# Minibinder substitutions against a cupin domain

The target is an (S)-ureidoglycine aminohydrolase cupin domain-containing protein from Pseudomonadota.

Target sequence: MSLTPIPKGITLDQLDPWGTVADLGSEILEGDPRAFGRMTDGAPDSPVSAAFFGTTRSRFRMVYPFNEQATVVTGAVRLTDESTGQSTHFGVGDSWFVTKGTPVLWEILSDSFVKHYHAVA

Starting minibinder: SLGEYARRLAEAAVAELRRIGTIPTRFLARRVEALLREFEEMVARGASREEVEEFRKAVEIYQKRVEKHGDRRAQRLYREAAEEMLRILEGQ

The predicted pose of the binder on its target:
């Protein structure tokens, strides 16, 4: 049991390299989005996990392998739920919840982007 | 039951990816688990040709990542699991 602070204002250069977004399971559509992150709880395959994730201006698609609540820490993103066609813009301080199995188009609108997320398998 | 061998192989691949313990292999382990669940649902309810083709694409994407990030054991187990899953789905 532990309490871990989630600081605001984390930038991409404060995170660890995680390869590319494709290495994490996304399909890259535009750009060369390198992935960056740092776990704040658990590991990527834990039943419950939390982390910062960041990347750069790009477009990519993924199907969510878990339920996720996330908040934008820096930058901005447009997410399109491809099951409904609905698109939403998220800037710093905005949050979303997305359910397991949802196909989402990611469009990073800023030069760099960071979210914090909490995932439940 | 149909698909039990594929399940055992896939679960062993997941276990090996977790044992390696890097960030990419742990994300990949989650993805392979999801792939196995999708396979089992397709076996239970049947699948269209289009669904099987999408499954094949996912298998091939993850194969490249297992080759990049996995060890020899994970690579072998995943390949054998994927071959068995596709054999079953494409034979229906």

All structures and binding effects described here are computed rather than measured.

## Around target Asp45

The first mutant is R30L. Binder Arg30, in helix 2, hydrogen-bonds to the backbone of target Asp45 and Ser46 and rests against Asp45 and Pro65. Relative to the start, R30L greatly strengthens the predicted association. Leucine gives up the hydrogen bonds but touches target Pro44, Asp45, Pro65 and Phe66, a largely nonpolar patch that probably suits it better. This mutant becomes the template, the best design so far, on which further substitutions are made.

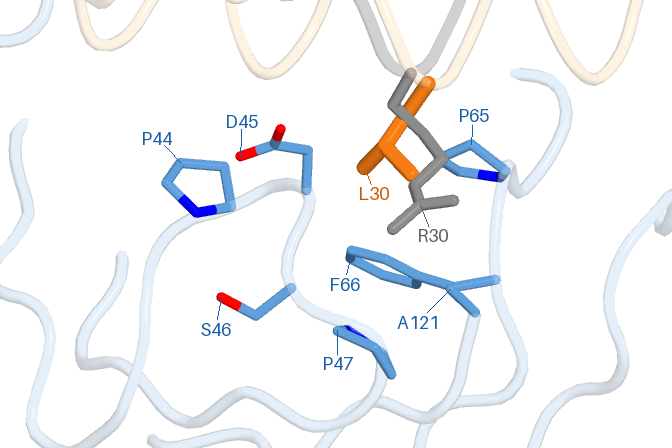
R30L beside target Pro44, Asp45, Pro65 and Phe66, with the old side chain gray, the new one orange and target residues blue. Only one of the repeated predictions is pictured each time, with dashes for its possible hydrogen bonds; the text goes by what most predictions agree on, which may be fewer bonds.

R18V replaces binder Arg18 in helix 1, which forms a salt bridge with target Asp45. Introducing it is predicted to leave binding about the same. Valine only grazes Asp45, suggesting that the bridge adds little. The template keeps Arg18.

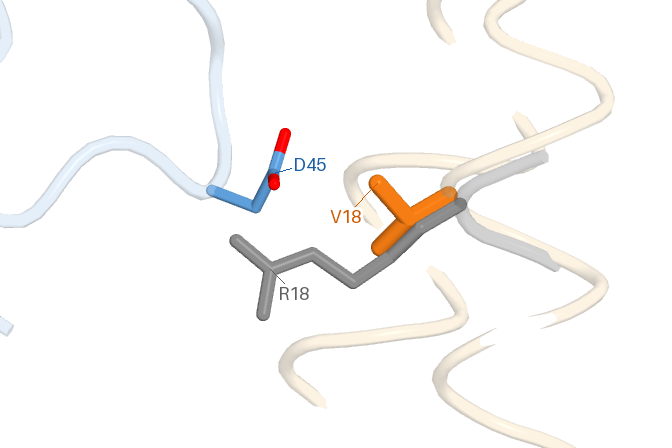
R18V beside target Asp45.

## Target Asp23 and the Pro44 loop

R65Y changes binder Arg65 in helix 3, which lies against target Ala22 and pairs with Asp23. Checked in silico, it looks like a downgrade. Tyrosine touches both residues without the salt bridge, so it may keep the bulk while losing the compensating attraction.

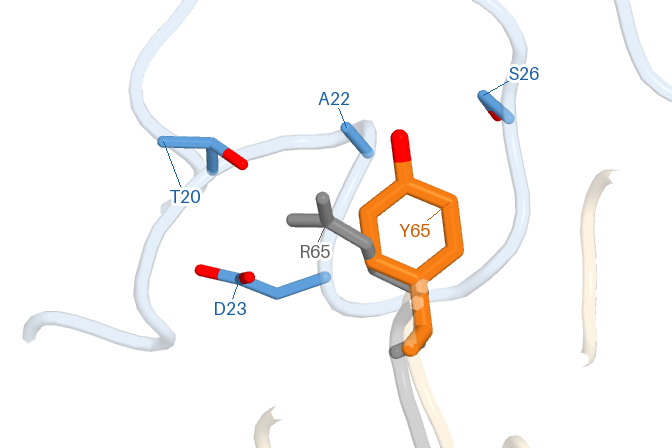
R65Y near target Ala22 and Asp23.

R65K puts lysine in place of the same arginine at target Ala22 and Asp23. It makes predicted binding weaker. The salt bridge survives, but binder Ile61 and Tyr62 lose their contacts with target Glu27 and Gly25. Charge alone does not seem to decide this position.

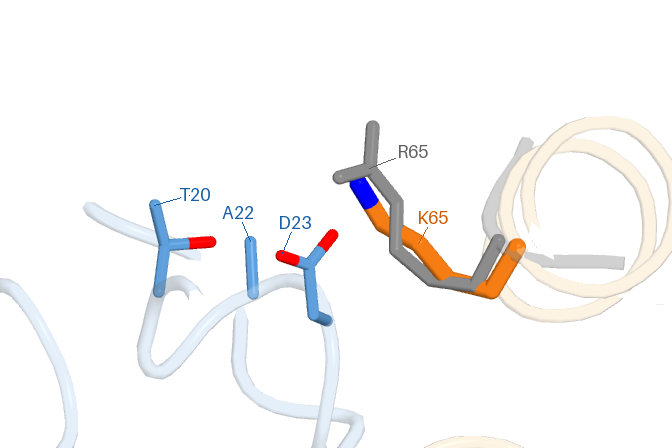
R65K near target Thr20, Ala22 and Asp23.

R26D reverses the charge of binder Arg26 in helix 2, which lies along target Ala43, Pro44 and Asp45 and forms a salt bridge with the last. If tested, it should come out behind the template. Aspartate loses the Ala43 contact and sits near Asp45, where the two negative charges probably repel.

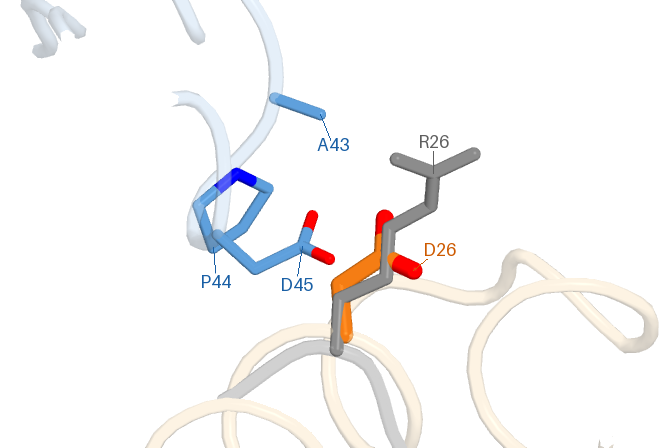
R26D beside target Ala43, Pro44 and Asp45.

R65V again replaces the binder arginine that touches target Ala22 and pairs with Asp23. The computed verdict is strongly beneficial. Valine touches only Asp23, and binder Ile61 gains a contact with target Gly25. A compact side chain may let helix 3 settle better, outweighing the lost salt bridge. R65V joins R30L in the template.

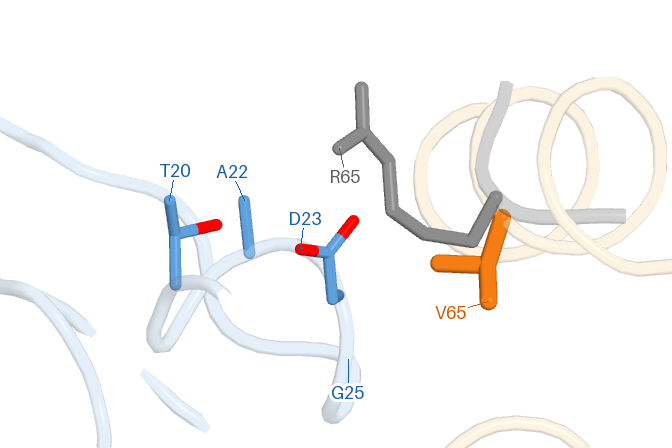
R65V near target Ala22, Asp23 and Gly25.

H69R alters binder His69 in helix 3, which rests on target Asp23 and hydrogen-bonds to it. Relative to the template, it greatly weakens the predicted association. No reliable bound arrangement emerges, so contacts cannot explain the result. Arginine may be too long here despite its complementary charge.

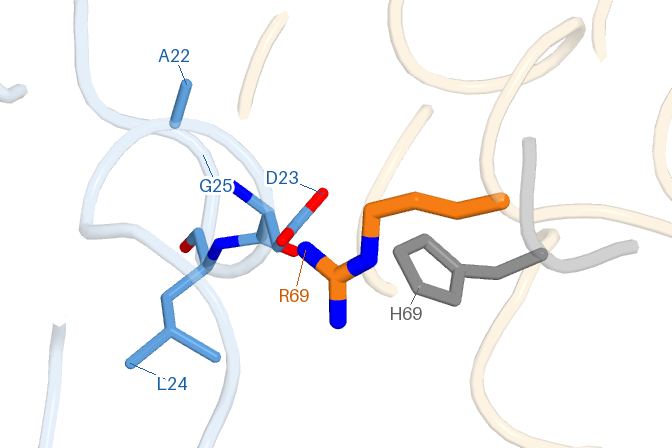
H69R laid onto the template's pose, near target Ala22, Asp23 and Leu24.

R26L exchanges the binder arginine lying along target Ala43, Pro44 and Asp45 for leucine. Introducing it is expected to leave binding essentially intact. Leucine still covers Pro44 and Asp45, so nonpolar contact can apparently stand in for the salt bridge. Arg26 stays in the template.

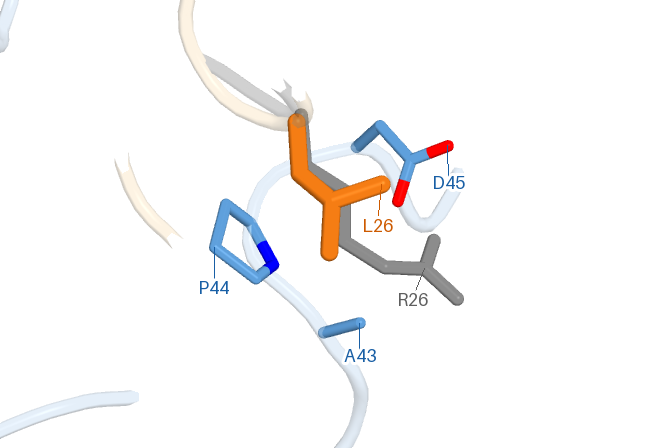
R26L beside target Ala43, Pro44 and Asp45.

## The face of binder helix 2

F27D+I61V changes binder Phe27, which contacts target Trp18, Leu24, Pro44 and Phe66, and binder Ile61 in helix 3, which contacts target Gly25 and Glu27. The pair makes modelled binding much weaker. Aspartate retains only Leu24, and valine only Gly25. Placing a charge in a hydrophobic pocket is a likely cost, though the two effects are not separated.

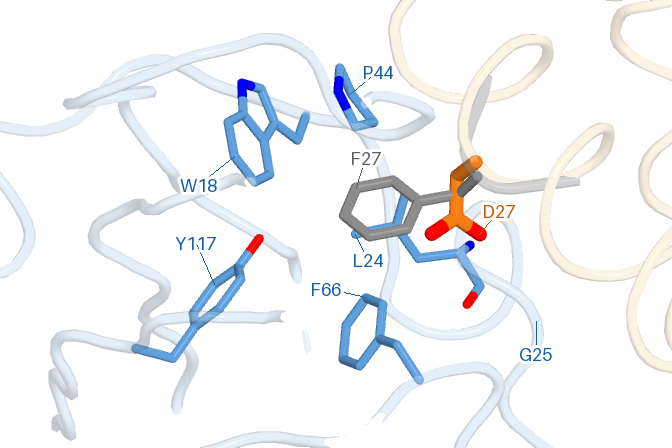
F27D among target Trp18, Leu24, Pro44 and Phe66.

R18Y+R26W replaces both binder arginines that pair with target Asp45, of which Arg26 also touches target Ala43 and Pro44. If tested, this mutant should fall far behind the template. Tyrosine touches Asp45 and tryptophan touches Ala43 and Pro44, while binder Ile23 and Phe27 lose Pro44. Crowding by the new rings, the loss of both bridges, or the two together could be responsible.

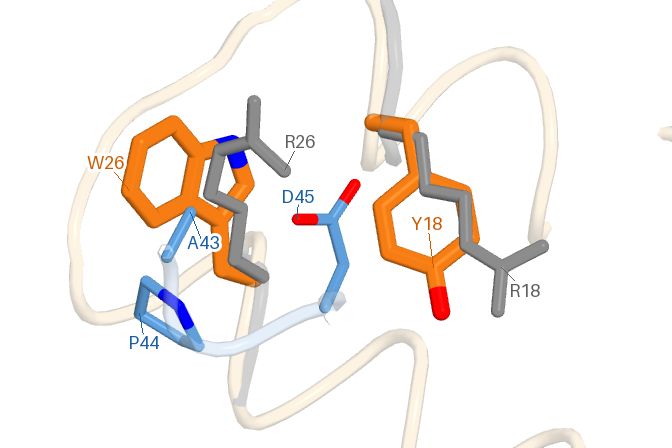
R18Y+R26W beside target Ala43, Pro44 and Asp45.

F27E+R37E alters binder Phe27, seated among target Trp18, Leu24, Pro44 and Phe66, and binder Arg37, close to the similarly charged target Lys100. The computed verdict is strongly detrimental. Glu37 forms a salt bridge with Lys100, but the glutamate at 27 reaches only Leu24, and binder Arg26 leaves target Ala43 and Pro44. Losing the aromatic ring probably outweighs any electrostatic gain.

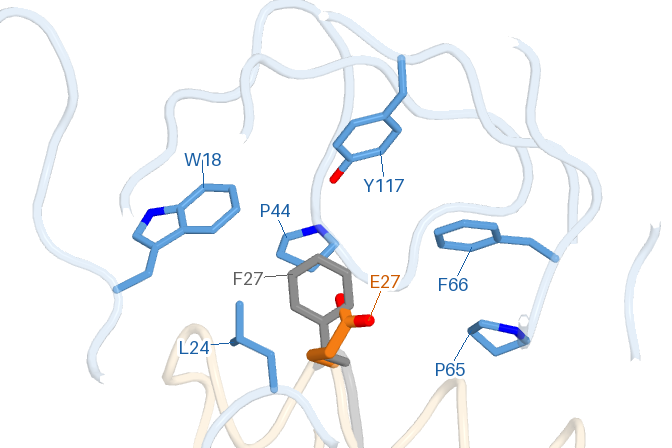
F27E among target Trp18, Leu24, Pro44 and Phe66.

R31Y replaces binder Arg31, which hydrogen-bonds to the backbone of target Leu24 and Val63 and touches Gly25 and Pro65. Relative to the template, it sharply weakens the predicted association. Tyrosine keeps the Leu24 bond and lies against Leu24, Gly25 and Pro65, but loses the Val63 bond. Binder Leu30 also parts from target Pro65, and binder Ile61 from target Gly25. This template may depend on arginine to hold the target's Val63 strand.

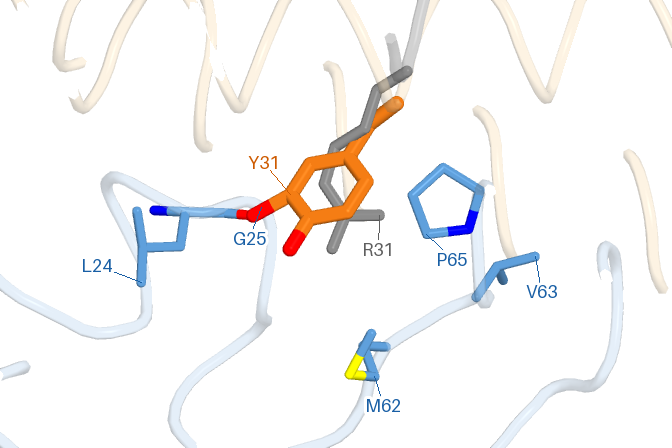
R31Y near target Leu24, Gly25, Val63 and Pro65.

## Around target Leu24 and Gly25

H69N substitutes asparagine for the binder histidine that touches and hydrogen-bonds to target Asp23. Introducing it is predicted to leave binding about level. Asparagine preserves the hydrogen bond with less packing, suggesting that a modestly sized donor is enough. The template retains His69.

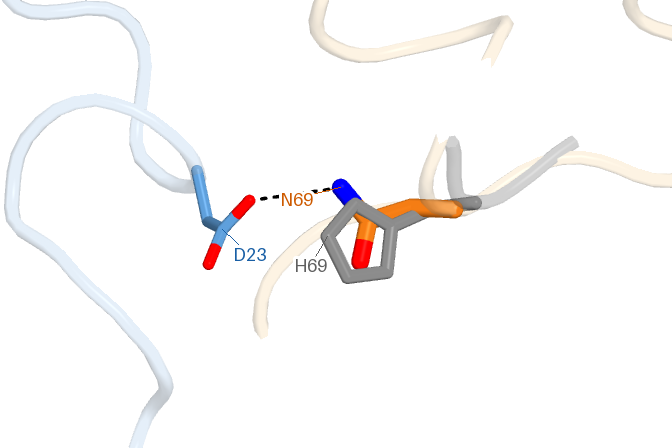
H69N beside target Asp23.

I61Y changes binder Ile61, which rests on target Gly25 and Glu27. Checked in silico, it looks like a large downgrade. Tyrosine leaves Glu27, contacts target Ala22, Gly25 and Ser26, and hydrogen-bonds to the Ser26 backbone. These contacts do not readily explain the drop, although the ring may fit poorly so close to the target loop.

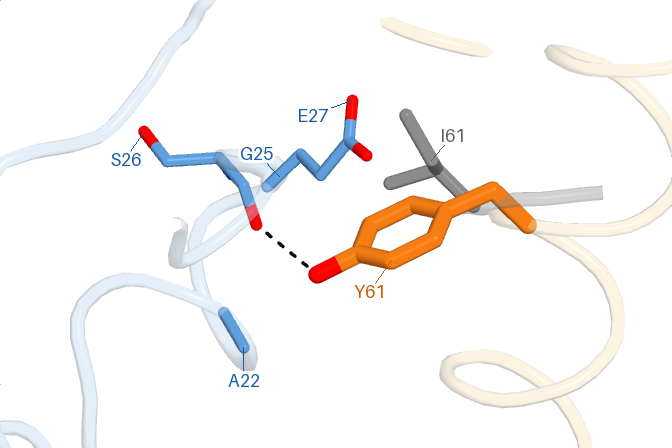
I61Y near target Ala22, Gly25, Ser26 and Glu27.

V65H replaces binder Val65, whose partner is target Asp23. It makes predicted binding much weaker. Histidine touches target Ala22 and Asp23 and hydrogen-bonds to the Ala22 backbone, but binder Ile61 loses target Gly25. As with arginine, lysine and tyrosine, a larger side chain here may keep helix 3 from seating well.

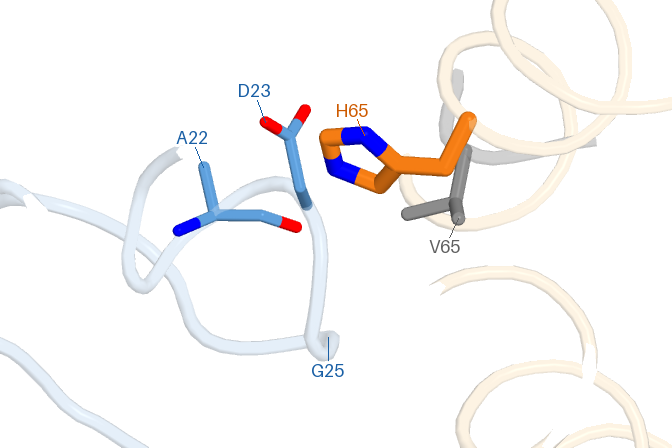
V65H near target Ala22, Asp23 and Gly25.

F27S changes only binder Phe27, the ring against target Trp18, Leu24, Pro44 and Phe66. If tested, it should finish far behind the template. The complex cannot be modelled with confidence, so there are no new contacts to interpret. Together with the two acidic mutants, this suggests that the pocket needs a large hydrophobic occupant.

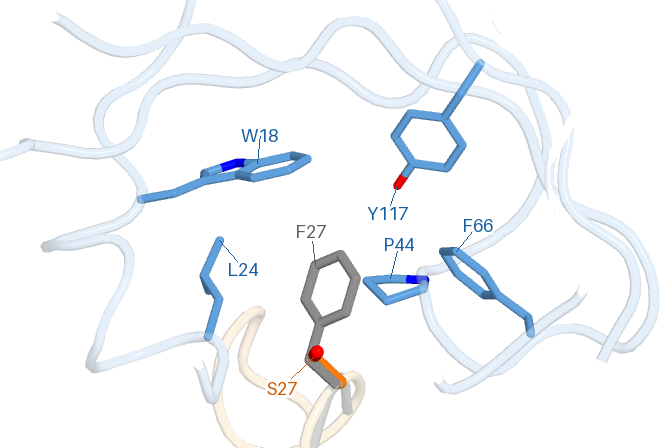
F27S laid onto the template's pose, among target Trp18, Leu24, Pro44 and Phe66.

## The target's Val63 strand and Lys100

R37E+A58W changes binder Arg37, near target Lys100, and binder Ala58 in helix 3, which makes no consistent contact with the target. The computed verdict is beneficial. Glu37 pairs with Lys100, and Trp58 lies across target Arg61, Met62 and Val63. Binder Lys57 gains a salt bridge with target Glu27, though it also approaches the positive target Arg61. Both charge matching and added buried surface plausibly help, but neither substitution is tested alone. Both enter the template.

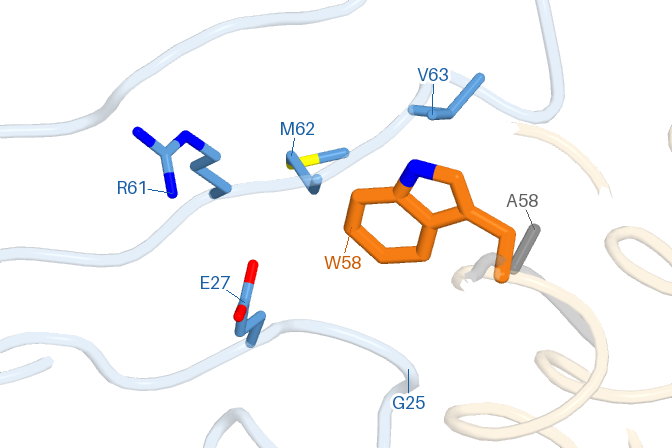
A58W beside target Arg61, Met62 and Val63.

R31Y is now made on this template, where binder Arg31 still bonds to the backbone of target Leu24 and Val63 and touches Gly25 and Pro65. It leaves the predicted association about unchanged. Tyrosine again loses the Val63 bond, but this time binder Leu30 stays on target Pro65. Perhaps binder Trp58 now secures that strand, making the same substitution tolerable in a new background. The template keeps Arg31.

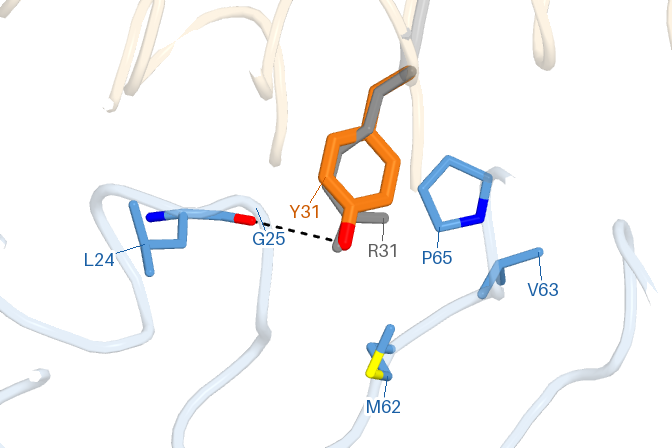
R31Y near target Leu24, Gly25, Met62, Val63 and Pro65.

## The whole interface

The best design carries R30L+R37E+A58W+R65V. It is predicted to bind far better than the start, with a confidently modelled interface.

Final sequence: SLGEYARRLAEAAVAELRRIGTIPTRFLALRVEALLEEFEEMVARGASREEVEEFRKWVEIYQKVVEKHGDRRAQRLYREAAEEMLRILEGQ

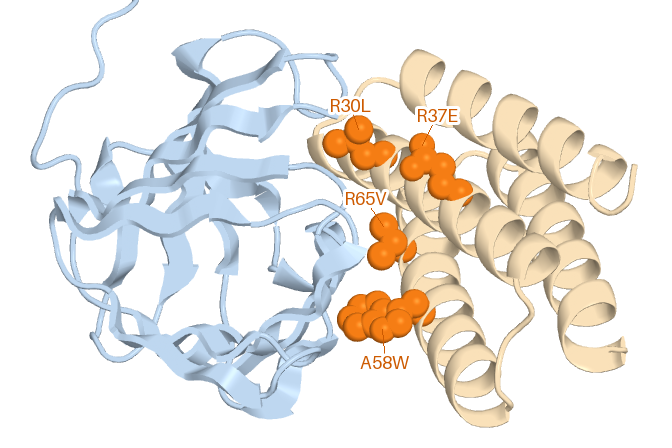
The final complex, with the target pale blue, the binder pale orange and side chains that differ from the start as orange spheres.

The predictions favor a hydrophobic center on binder helix 2, with phenylalanine at 27 against target Trp18, Leu24, Pro44 and Phe66, and leucine at 30 between target Pro44 and Pro65. On helix 3 they favor compact valine at 65, isoleucine over tyrosine at 61, and histidine or asparagine at 69 to hydrogen-bond with target Asp23. They also favor, as a pair, tryptophan at 58 over the target's Val63 strand and glutamate at 37 opposite target Lys100.

Arginine is the safer choice at binder position 31, while 18 accepts valine and 26 accepts leucine, each on its own. The predictions argue against small polar or acidic residues at 27, aspartate at 26 beside target Asp45, aromatic rings at 18 and 26 together, long or bulky side chains at 65, and arginine at 69. Across this surface, a good fit appears to count for more than an extra hydrogen bond or salt bridge.